# An antibody Fv against a Benedictvirus helix-turn-helix protein

A helical tyrosine, touched by both antibody chains in the starting model, marked this site on a helix-turn-helix DNA binding domain protein from an unclassified Benedictvirus. All structures and outcomes here were computed, not measured, and real binding may differ.

Target sequence, possibly a single domain: MDTSSTERTDRVVINLVVELDLEEYARGFGLVGARSARDDLKKIVLYTVQNELQRMGLQRCTIYRR

Starting Fv: VH: QVQLVQSGAEVKKPGSSVKVSCKASGGTYKRLIISWVRQAPGQGLEWMGWILFLGGITNYAQKFQGRVIITADESSNTAYMELNSLKSEDTAVYYCAKVRGPDPEEPDSEYADDLDIWGQGTMVTVSS VL: DIVLTQTPLSLPVSLGDQASISCRSSQSLVDVDGDTFLHWYLQKPGQSPKLLIYKVSNRESGVPDRFSGSGSGTDFTLKISRVEAEDLGVYFCSQADELLRFTFGAGTKLELK

Here is the predicted structure of the unmutated complex.
Amino acid sequence: MDTSSTERTDRVVINLVVELDLEEYARGFGLVGARSARDDLKKIVLYTVQNELQRMGLQRCTIYRR
Amino acid sequence: QVQLVQSGAEVKKPGSSVKVSCKASGGTYKRLIISWVRQAPGQGLEWMGWILFLGGITNYAQKFQGRVIITADESSNTAYMELNSLKSEDTAVYYCAKVRGPDPEEPDSEYADDLDIWGQGTMVTVSS
Amino acid sequence: DIVLTQTPLSLPVSLGDQASISCRSSQSLVDVDGDTFLHWYLQKPGQSPKLLIYKVSNRESGVPDRFSGSGSGTDFTLKISRVEAEDLGVYFCSQADELLRFTFGAGTKLELK
């Protein structure tokens, strides 16, 4: 992750719940099955947040699941 | 079956930019993610970044952040990788590769996140 | 960043030999769901890399059963039970993290003695 030993890194824990129709999600994105839809949503949330943090200039910032 | 066809070889001068295209055909997935990987002569593989076509979401390797721009045209299923401020050490074959998504014909198929289909590669030579 | 260390870097063989290639990760590759996204690619001379094994031990369609992958955590192995001429080339291990950030081992060249 951050390779600089002299730079400060803090952890911010965020807990989220998404309420949606997983079958509707699956149809809209060419997925089959509710589990595939659930896994895809988890990936998209991570990708989207990381992308936005980088676009905001927070390029040494990373996101991960715990 | 998805195929990835890249644009042709390029010879560039230091300080210039290159833009390589990668056209995906034969697939219908809305979740197309194209990753770019380069290989300098006689060297290993180096990941540069990826783009998710839907939404234009990108992620770049830190080494290339600020120099690489990856874009996509959904209407043509074509990804582009632009590398700016070229140096001689950027001489390499540049590959595009598809990240494996779920099989649309198999319910709840697993994500493997491997690079299952690769383009033929584009040689970019940077010399003065 | 996750570092993948392959050994050996060069593996001279005779046809029919068993071959074994090691890939060691600088940190555990097991994600929060218990999945391990460690893959193996073969690059034959003059060709693009081609997927052989995904998620440690799963053979890609069309890959002969003489190829097998194994390992867990940080230590992974690719084995070829009887090397054939079409198996010659450079083998790369690779990992993908949860953000699809890829890293590759340096490669192992499988070549004739």

Numbering is sequential along each chain. Antibody residues are labelled heavy or light, and unlabelled residues, such as that tyrosine, Tyr47, are the target's. Each candidate was made from, and compared with, the best design so far, called the template.

## Heavy Tyr111 to Phe, light Leu99 to Ser

Predicted recognition of the target was poorer in this candidate. In CDR-H3, heavy Phe111 still lay against Asp39, Asp40 and Lys43, but lacked the hydroxyl that had bonded to Asp40. In CDR-L3, light Ser99 traded packing against Leu46, Tyr47, Gln50 and Ile63 for a hydrogen bond to the Ile63 backbone. Either loss could have mattered, and neither change was kept.

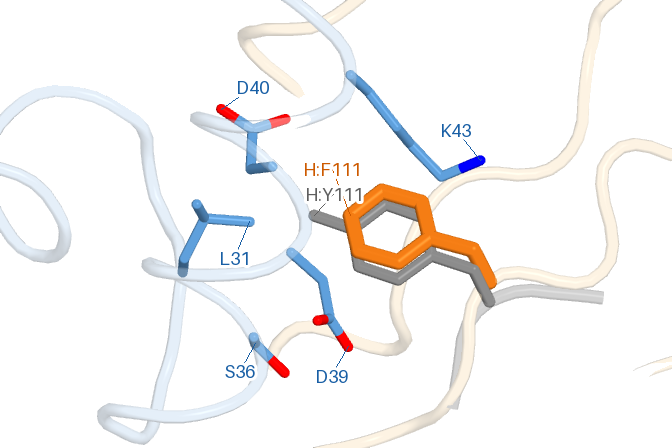
Heavy Tyr111 to Phe near Asp39, Asp40 and Lys43, with the old side chain gray, the new one orange and target residues blue. Throughout, dashed lines are the polar contacts of just the one model drawn; only those that persist from model to model count as bonds in the text.

## Heavy Arg31 to Glu, heavy Asp113 to Arg

This candidate's affinity was estimated to be far below the template's, and the model could not place it reliably. Heavy Arg31 in CDR-H1 had formed a salt bridge with Asp40, bonded to Tyr25 and touched Phe29 and Ile44. Heavy Asp113 in CDR-H3 had paired with Lys43. Reversing both charges probably turned attraction into repulsion.

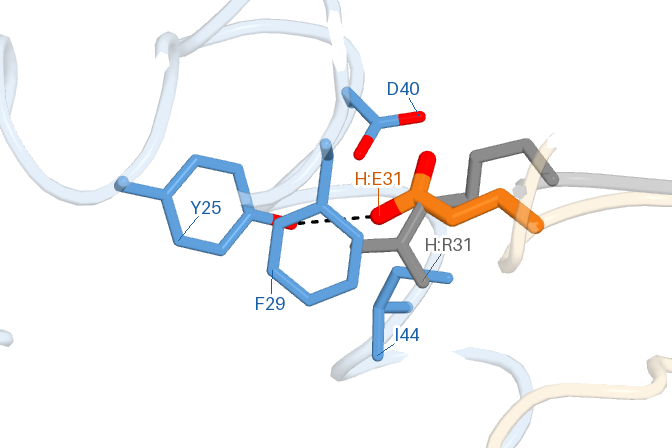
Heavy Arg31 to Glu, with Tyr25, Phe29, Asp40 and Ile44.

## Light Val32 to Asn, light Leu100 to Tyr

Modelled engagement of the target waned sharply, leaving no trustworthy pose. Light Val32 in CDR-L1 had rested against Arg65 and Arg66, and light Leu100 in CDR-L3 against Tyr47. A polar amide may have suited the first spot poorly, or a bulky ring may have crowded the second.

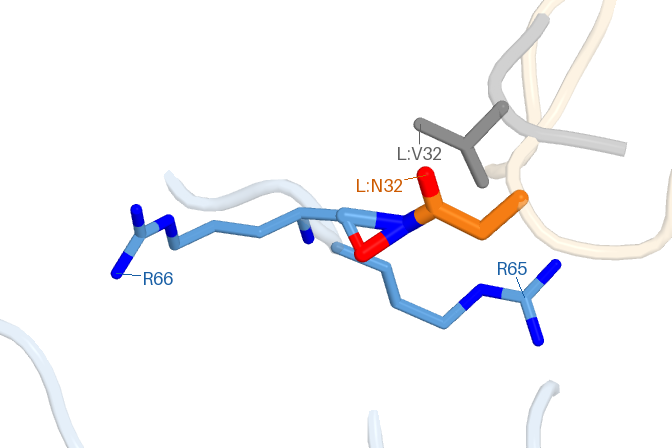
Light Val32 to Asn, with Arg65 and Arg66.

## Heavy Ile57 to Leu, light Leu100 to Tyr

For this pair, predicted binding was much lower, again without a dependable pose. Heavy Ile57 in CDR-H2 had fitted against Tyr47, Thr48 and Asn51, and leucine branches farther from the backbone. Both changes bordered Tyr47, suggesting that shape mattered around that ring.

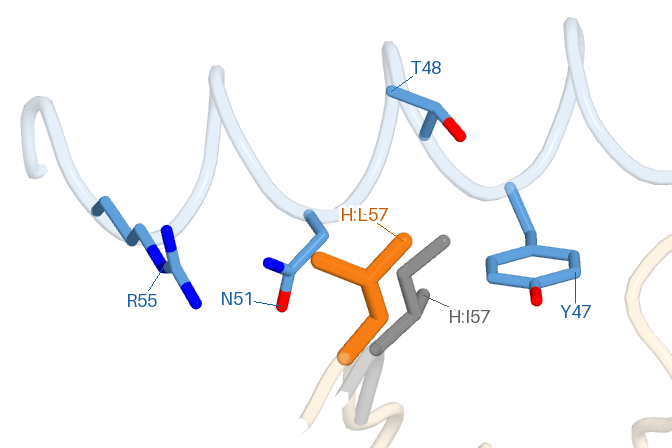
Heavy Ile57 to Leu, with Tyr47, Thr48 and Asn51.

## Heavy Asp113 to Pro, light Glu98 to Phe

These changes yielded a binder predicted to grip far less firmly than the template, in no well-defined position. Heavy Asp113 had paired with Lys43, while light Glu98 in CDR-L3 had touched Leu46 and held Arg65 through a salt bridge and a hydrogen bond to its backbone. Removing both acids presumably left those basic residues less well matched, and proline may also have strained CDR-H3.

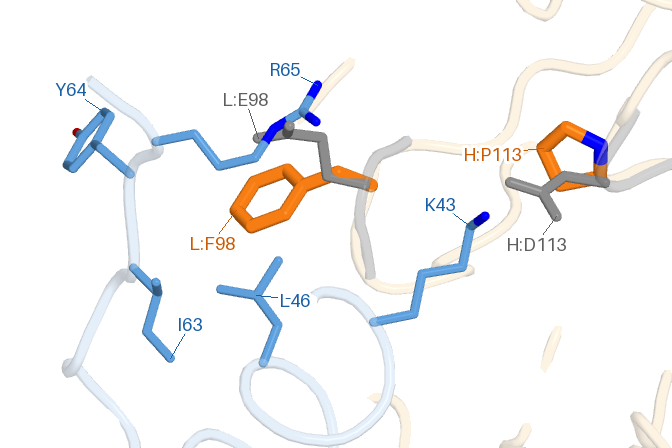
Light Glu98 to Phe and heavy Asp113 to Pro, with Lys43, Leu46 and Arg65.

## Heavy Trp50 to Tyr, heavy Ile57 to Leu

Computed recognition was far poorer, and the complex could not be modelled with confidence. Both original CDR-H2 side chains had leaned on Tyr47. A smaller ring and a differently branched neighbour may have spoiled that fit. The starting design remained the template.

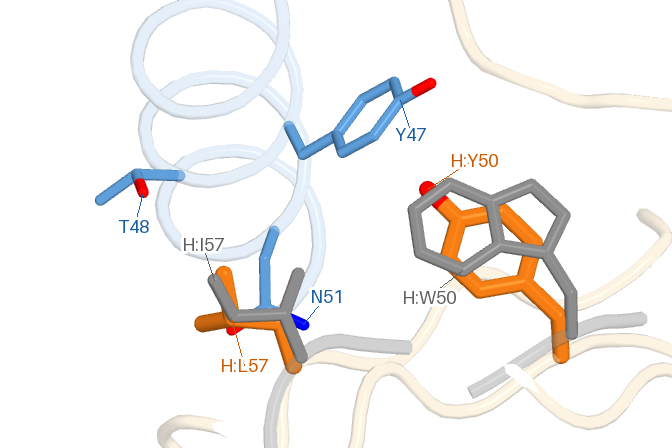
Heavy Ile57 to Leu and heavy Trp50 to Tyr, with Tyr47, Thr48 and Asn51.

## Heavy Thr58 to Leu, heavy Tyr111 to Phe

Affinity was estimated to be higher than the template's, and both changes were carried forward. Heavy Leu58 in CDR-H2 kept the backbone hydrogen bond to Asn51 but lost threonine's side-chain bond. Heavy Phe111 kept its packing without bonding to Asp40. The contacts did not explain the gain, but neither hydroxyl appeared essential, casting suspicion on light Ser99 in the first candidate.

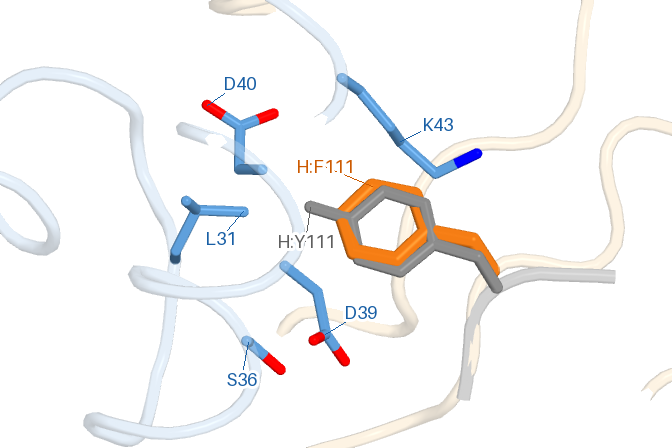
Heavy Tyr111 to Phe, with Ser36, Asp39, Asp40 and Lys43.

## Heavy Leu54 to Met, light Leu99 to Tyr

Predicted engagement fell steeply. Heavy Met54 in CDR-H2 touched Phe29 as leucine had. Light Tyr99 gained hydrogen bonds to the Ile63 and Tyr64 backbone but lost contact with Tyr47. Nearby, light Val32 left Arg66, and light Glu98 lost Leu46 and its bond to the Arg65 backbone. The larger ring may have displaced the light-chain loops.

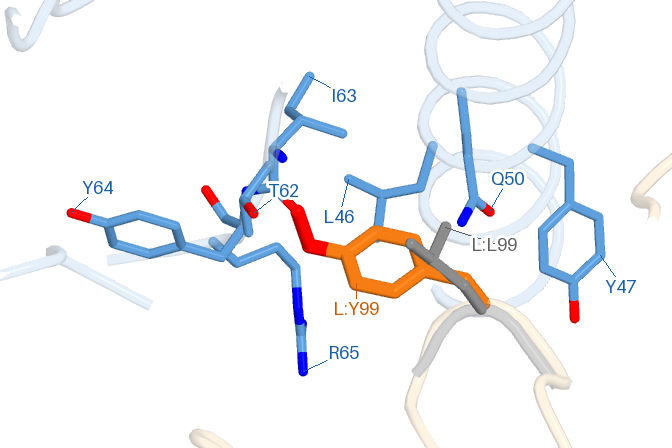
Light Leu99 to Tyr, with Leu46, Tyr47, Gln50, Ile63 and Tyr64.

## Heavy Leu52 to Ile, heavy Asn59 to Leu

For these CDR-H2 changes, computed binding was higher, and the candidate became the template. The old residues had only grazed Ile44 and Gln54, respectively, whereas heavy Ile52 settled against Tyr47 and heavy Leu59 against Gln50. Heavy Ile57 also reached Ile44, heavy Tyr29 bonded to Asp40, and heavy Lys30 bonded backbone to backbone with Phe29. Fuller nonpolar packing along the helix probably seated the heavy chain better.

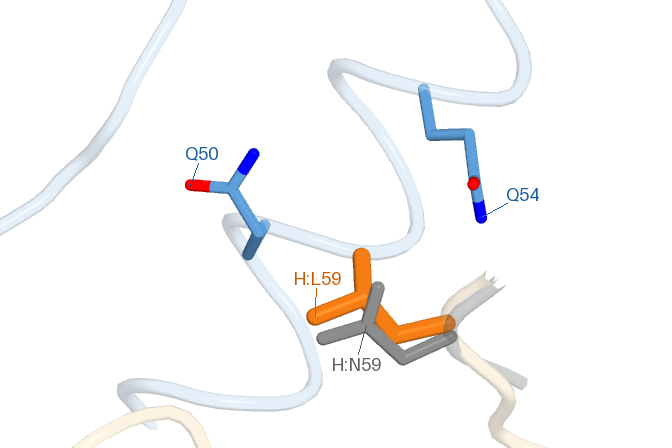
Heavy Asn59 to Leu, with Gln50 and Gln54.

## Heavy Leu59 to Asn, heavy Phe111 to Tyr

These reversions yielded a binder expected to grip less firmly than the template. Heavy Asn59 merely brushed the helix, and heavy Tyr111 regained its bond to Asp40 but lost phenylalanine's contact with Ser36. The recently gained bonds from heavy Tyr29 and heavy Lys30 disappeared. The two hydroxyls may have competed for Asp40, though the reversions were not tested separately.

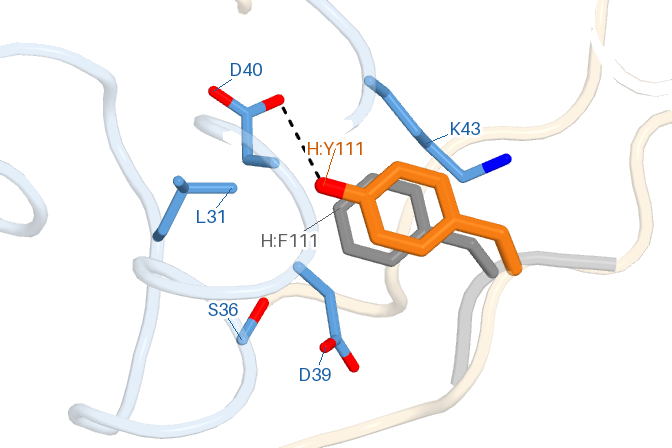
Heavy Phe111 to Tyr, with Ser36, Asp39, Asp40 and Lys43.

## Heavy Glu105 to Tyr, heavy Glu110 to Asp

Predicted recognition was intact but no better, so the template stood. Neither CDR-H3 glutamate had touched the target consistently, nor did heavy Tyr105. Heavy Asp110 formed a salt bridge with Arg35, perhaps too exposed to water to add much.

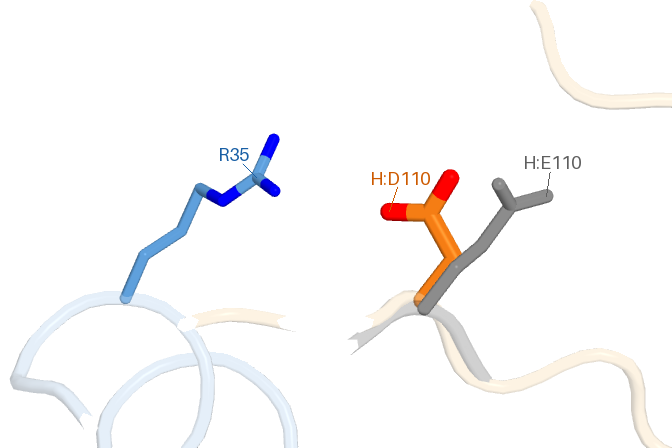
Heavy Glu110 to Asp, with Arg35.

## Heavy Asp103 to Ser, heavy Glu110 to Asp

This candidate's estimated affinity was close to the template's, and it was not kept. Heavy position 103 in CDR-H3 made no lasting contact with either side chain. Heavy Asp110 again paired with Arg35, strengthening the inference that this bridge contributed little.

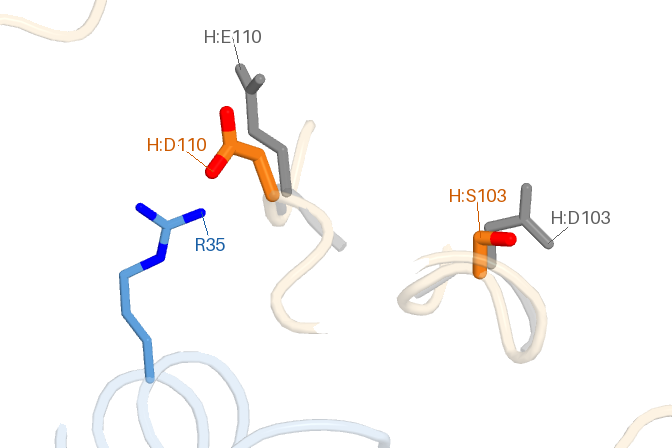
Heavy Glu110 to Asp and heavy Asp103 to Ser, with Arg35.

## Heavy Trp50 to Ile, heavy Ile57 to Leu

Modelled engagement weakened greatly. Heavy Ile50 still touched Tyr47, but heavy Leu57 lost Ile44 and Thr48. In CDR-H1, heavy Tyr29, heavy Lys30 and heavy Arg31 lost hydrogen bonds to Asp40, Phe29 and Tyr25, respectively. Every candidate with heavy Leu57 had fared much worse, suggesting that isoleucine's shape mattered, although each carried another change beside Tyr47.

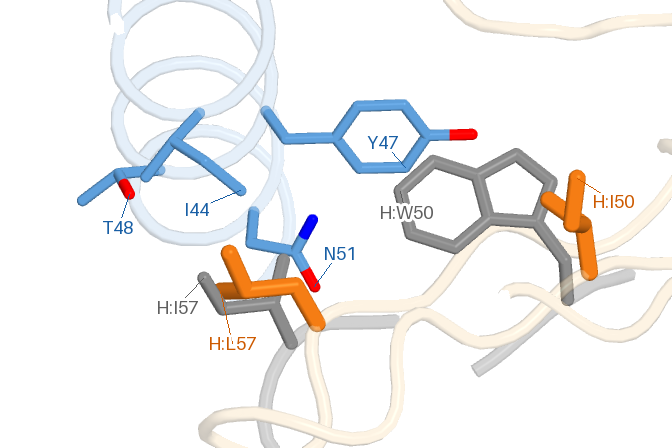
Heavy Ile57 to Leu and heavy Trp50 to Ile, with Ile44, Tyr47 and Thr48.

## Heavy Pro107 to Val, heavy Ala112 to Thr

For this CDR-H3 pair, predicted binding was higher, and both changes entered the template. Heavy Val107 lay against Val32 as proline had, heavy position 112 still made no stable contact, and heavy Leu58 lost a backbone bond to Gln54. The contacts offered no explanation, though the loop's conformational preferences may have shifted.

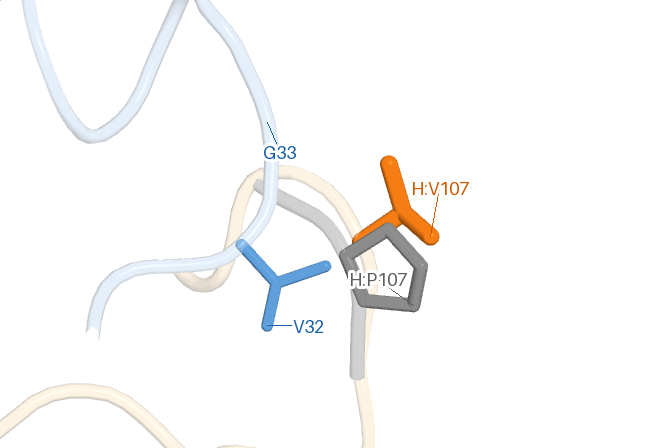
Heavy Pro107 to Val, with Val32 and Gly33.

## Heavy Phe111 to Gly, light Arg101 to Gly

The glycines yielded a binder predicted to grip much less firmly, with no reliable pose. Heavy Phe111 had covered Ser36, Asp39, Asp40 and Lys43, and light Arg101 in CDR-L3 had hydrogen-bonded to Thr62. Glycine could supply neither interaction and may have loosened both loops.

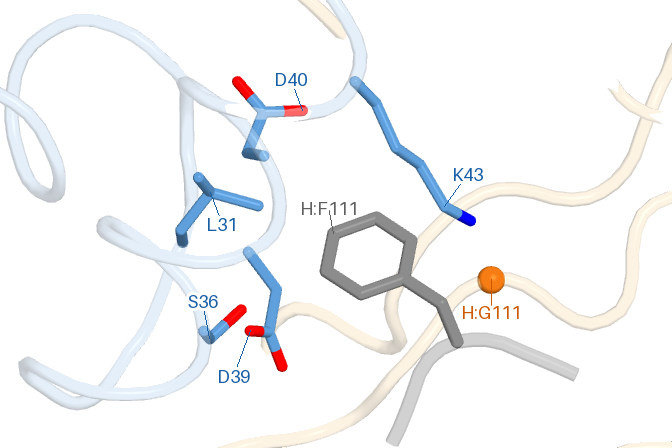
Heavy Phe111 to Gly, with Ser36, Asp39, Asp40 and Lys43.

## Heavy Asp108 to Leu, light Arg101 to Glu

Computed recognition was much poorer. Heavy Asp108 in CDR-H3 had bonded backbone to backbone with Val32 and accepted hydrogen bonds from the backbone of Ala34, Arg35 and Ser36. A carboxylate suits such exposed amides at the start of a helix, whereas leucine only skimmed Val32. Light Glu101 lost Thr62, and new CDR-H3 packing on Val32 and Ser36 apparently did not compensate.

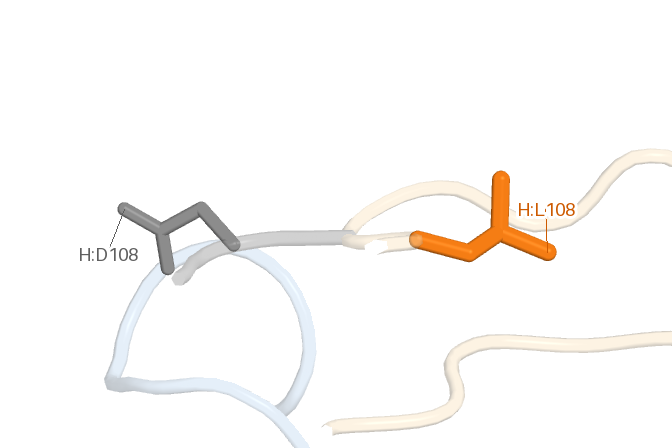
Heavy Asp108 to Leu, with the old binder laid onto the new pose and no target residue close enough to draw.

## Heavy Asp108 to Pro, heavy Phe111 to Arg

Estimated affinity was far lower than the template's. Heavy Pro108, lacking both a carboxylate and a backbone amide hydrogen, made no consistent contact. Heavy Arg111 retained only the packing on Asp39 and came near the like-charged Arg65. CDR-H1 also lost bonds to Asp40 and Phe29. Lost anchoring and charge repulsion may both have contributed.

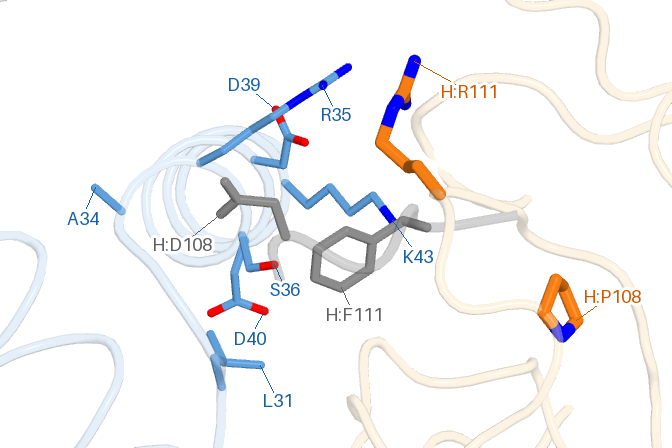
Heavy Phe111 to Arg and heavy Asp108 to Pro, with Ala34, Arg35, Ser36, Asp39, Asp40 and Lys43.

## Heavy Leu58 to Glu, light Leu99 to Ile

Predicted engagement persisted essentially unchanged, and the template was retained. Heavy Glu58 added hydrogen bonds to Asn51 and Gln54 and a salt bridge with Arg55. Light Ile99 kept Leu46 and Gln50 but lost Tyr47 and Ile63, while heavy Ile57 lost Ile44, Tyr47 and Thr48. The polar gains may have offset the lost packing.

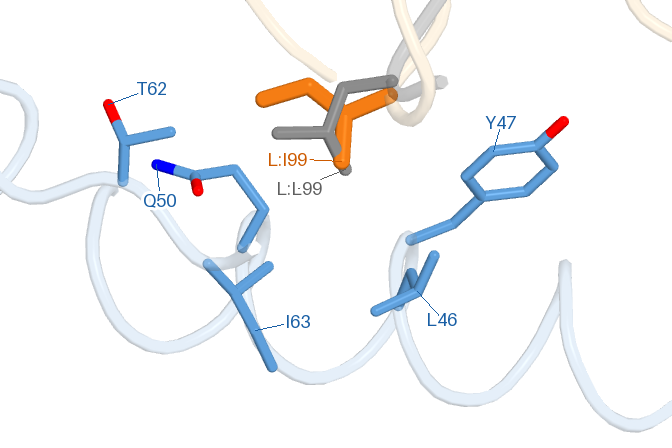
Light Leu99 to Ile, with Leu46, Tyr47, Gln50 and Ile63.

## The resulting design

The best design carried six heavy-chain changes: Leu52 to Ile, Thr58 to Leu, Asn59 to Leu, Pro107 to Val, Tyr111 to Phe and Ala112 to Thr. It was predicted to bind far better than the start, with a confidently modelled interface.

Final Fv: VH: QVQLVQSGAEVKKPGSSVKVSCKASGGTYKRLIISWVRQAPGQGLEWMGWIIFLGGILLYAQKFQGRVIITADESSNTAYMELNSLKSEDTAVYYCAKVRGPDPEEVDSEFTDDLDIWGQGTMVTVSS VL: DIVLTQTPLSLPVSLGDQASISCRSSQSLVDVDGDTFLHWYLQKPGQSPKLLIYKVSNRESGVPDRFSGSGSGTDFTLKISRVEAEDLGVYFCSQADELLRFTFGAGTKLELK

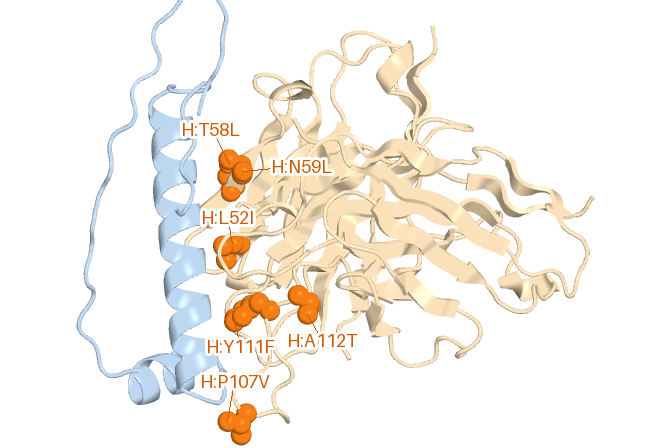
The final complex, with the target pale blue, the binder pale orange and side chains differing from the start as orange spheres.

## What this target wants

Because changes came in pairs, individual preferences remain inferences. The predictions favored closely fitted hydrophobic side chains around Tyr47 and its helix: heavy Trp50, Ile52, Ile57 and Leu59, with light Leu99 and Leu100. They favored an aromatic ring at heavy 111, phenylalanine in the best design, and heavy Asp108 against the Ala34 to Ser36 backbone.

The favored designs also kept complementary polar partners: heavy Arg31 for Asp40, heavy Asp113 for Lys43, light Arg101 for Thr62, and light Asp31, Asp33 and Glu98 for Arg65. Heavy positions 58, 103, 105 and 110 appeared tolerant, although added salt bridges to Arg35 or Arg55 brought no net predicted gain.

The predictions argued against reversing the paired charges, replacing heavy Asp108, putting glycine or arginine at heavy 111, or introducing tyrosine at light 99 or 100. Beside Tyr47, they warranted caution even with a change as mild as heavy Ile57 to Leu.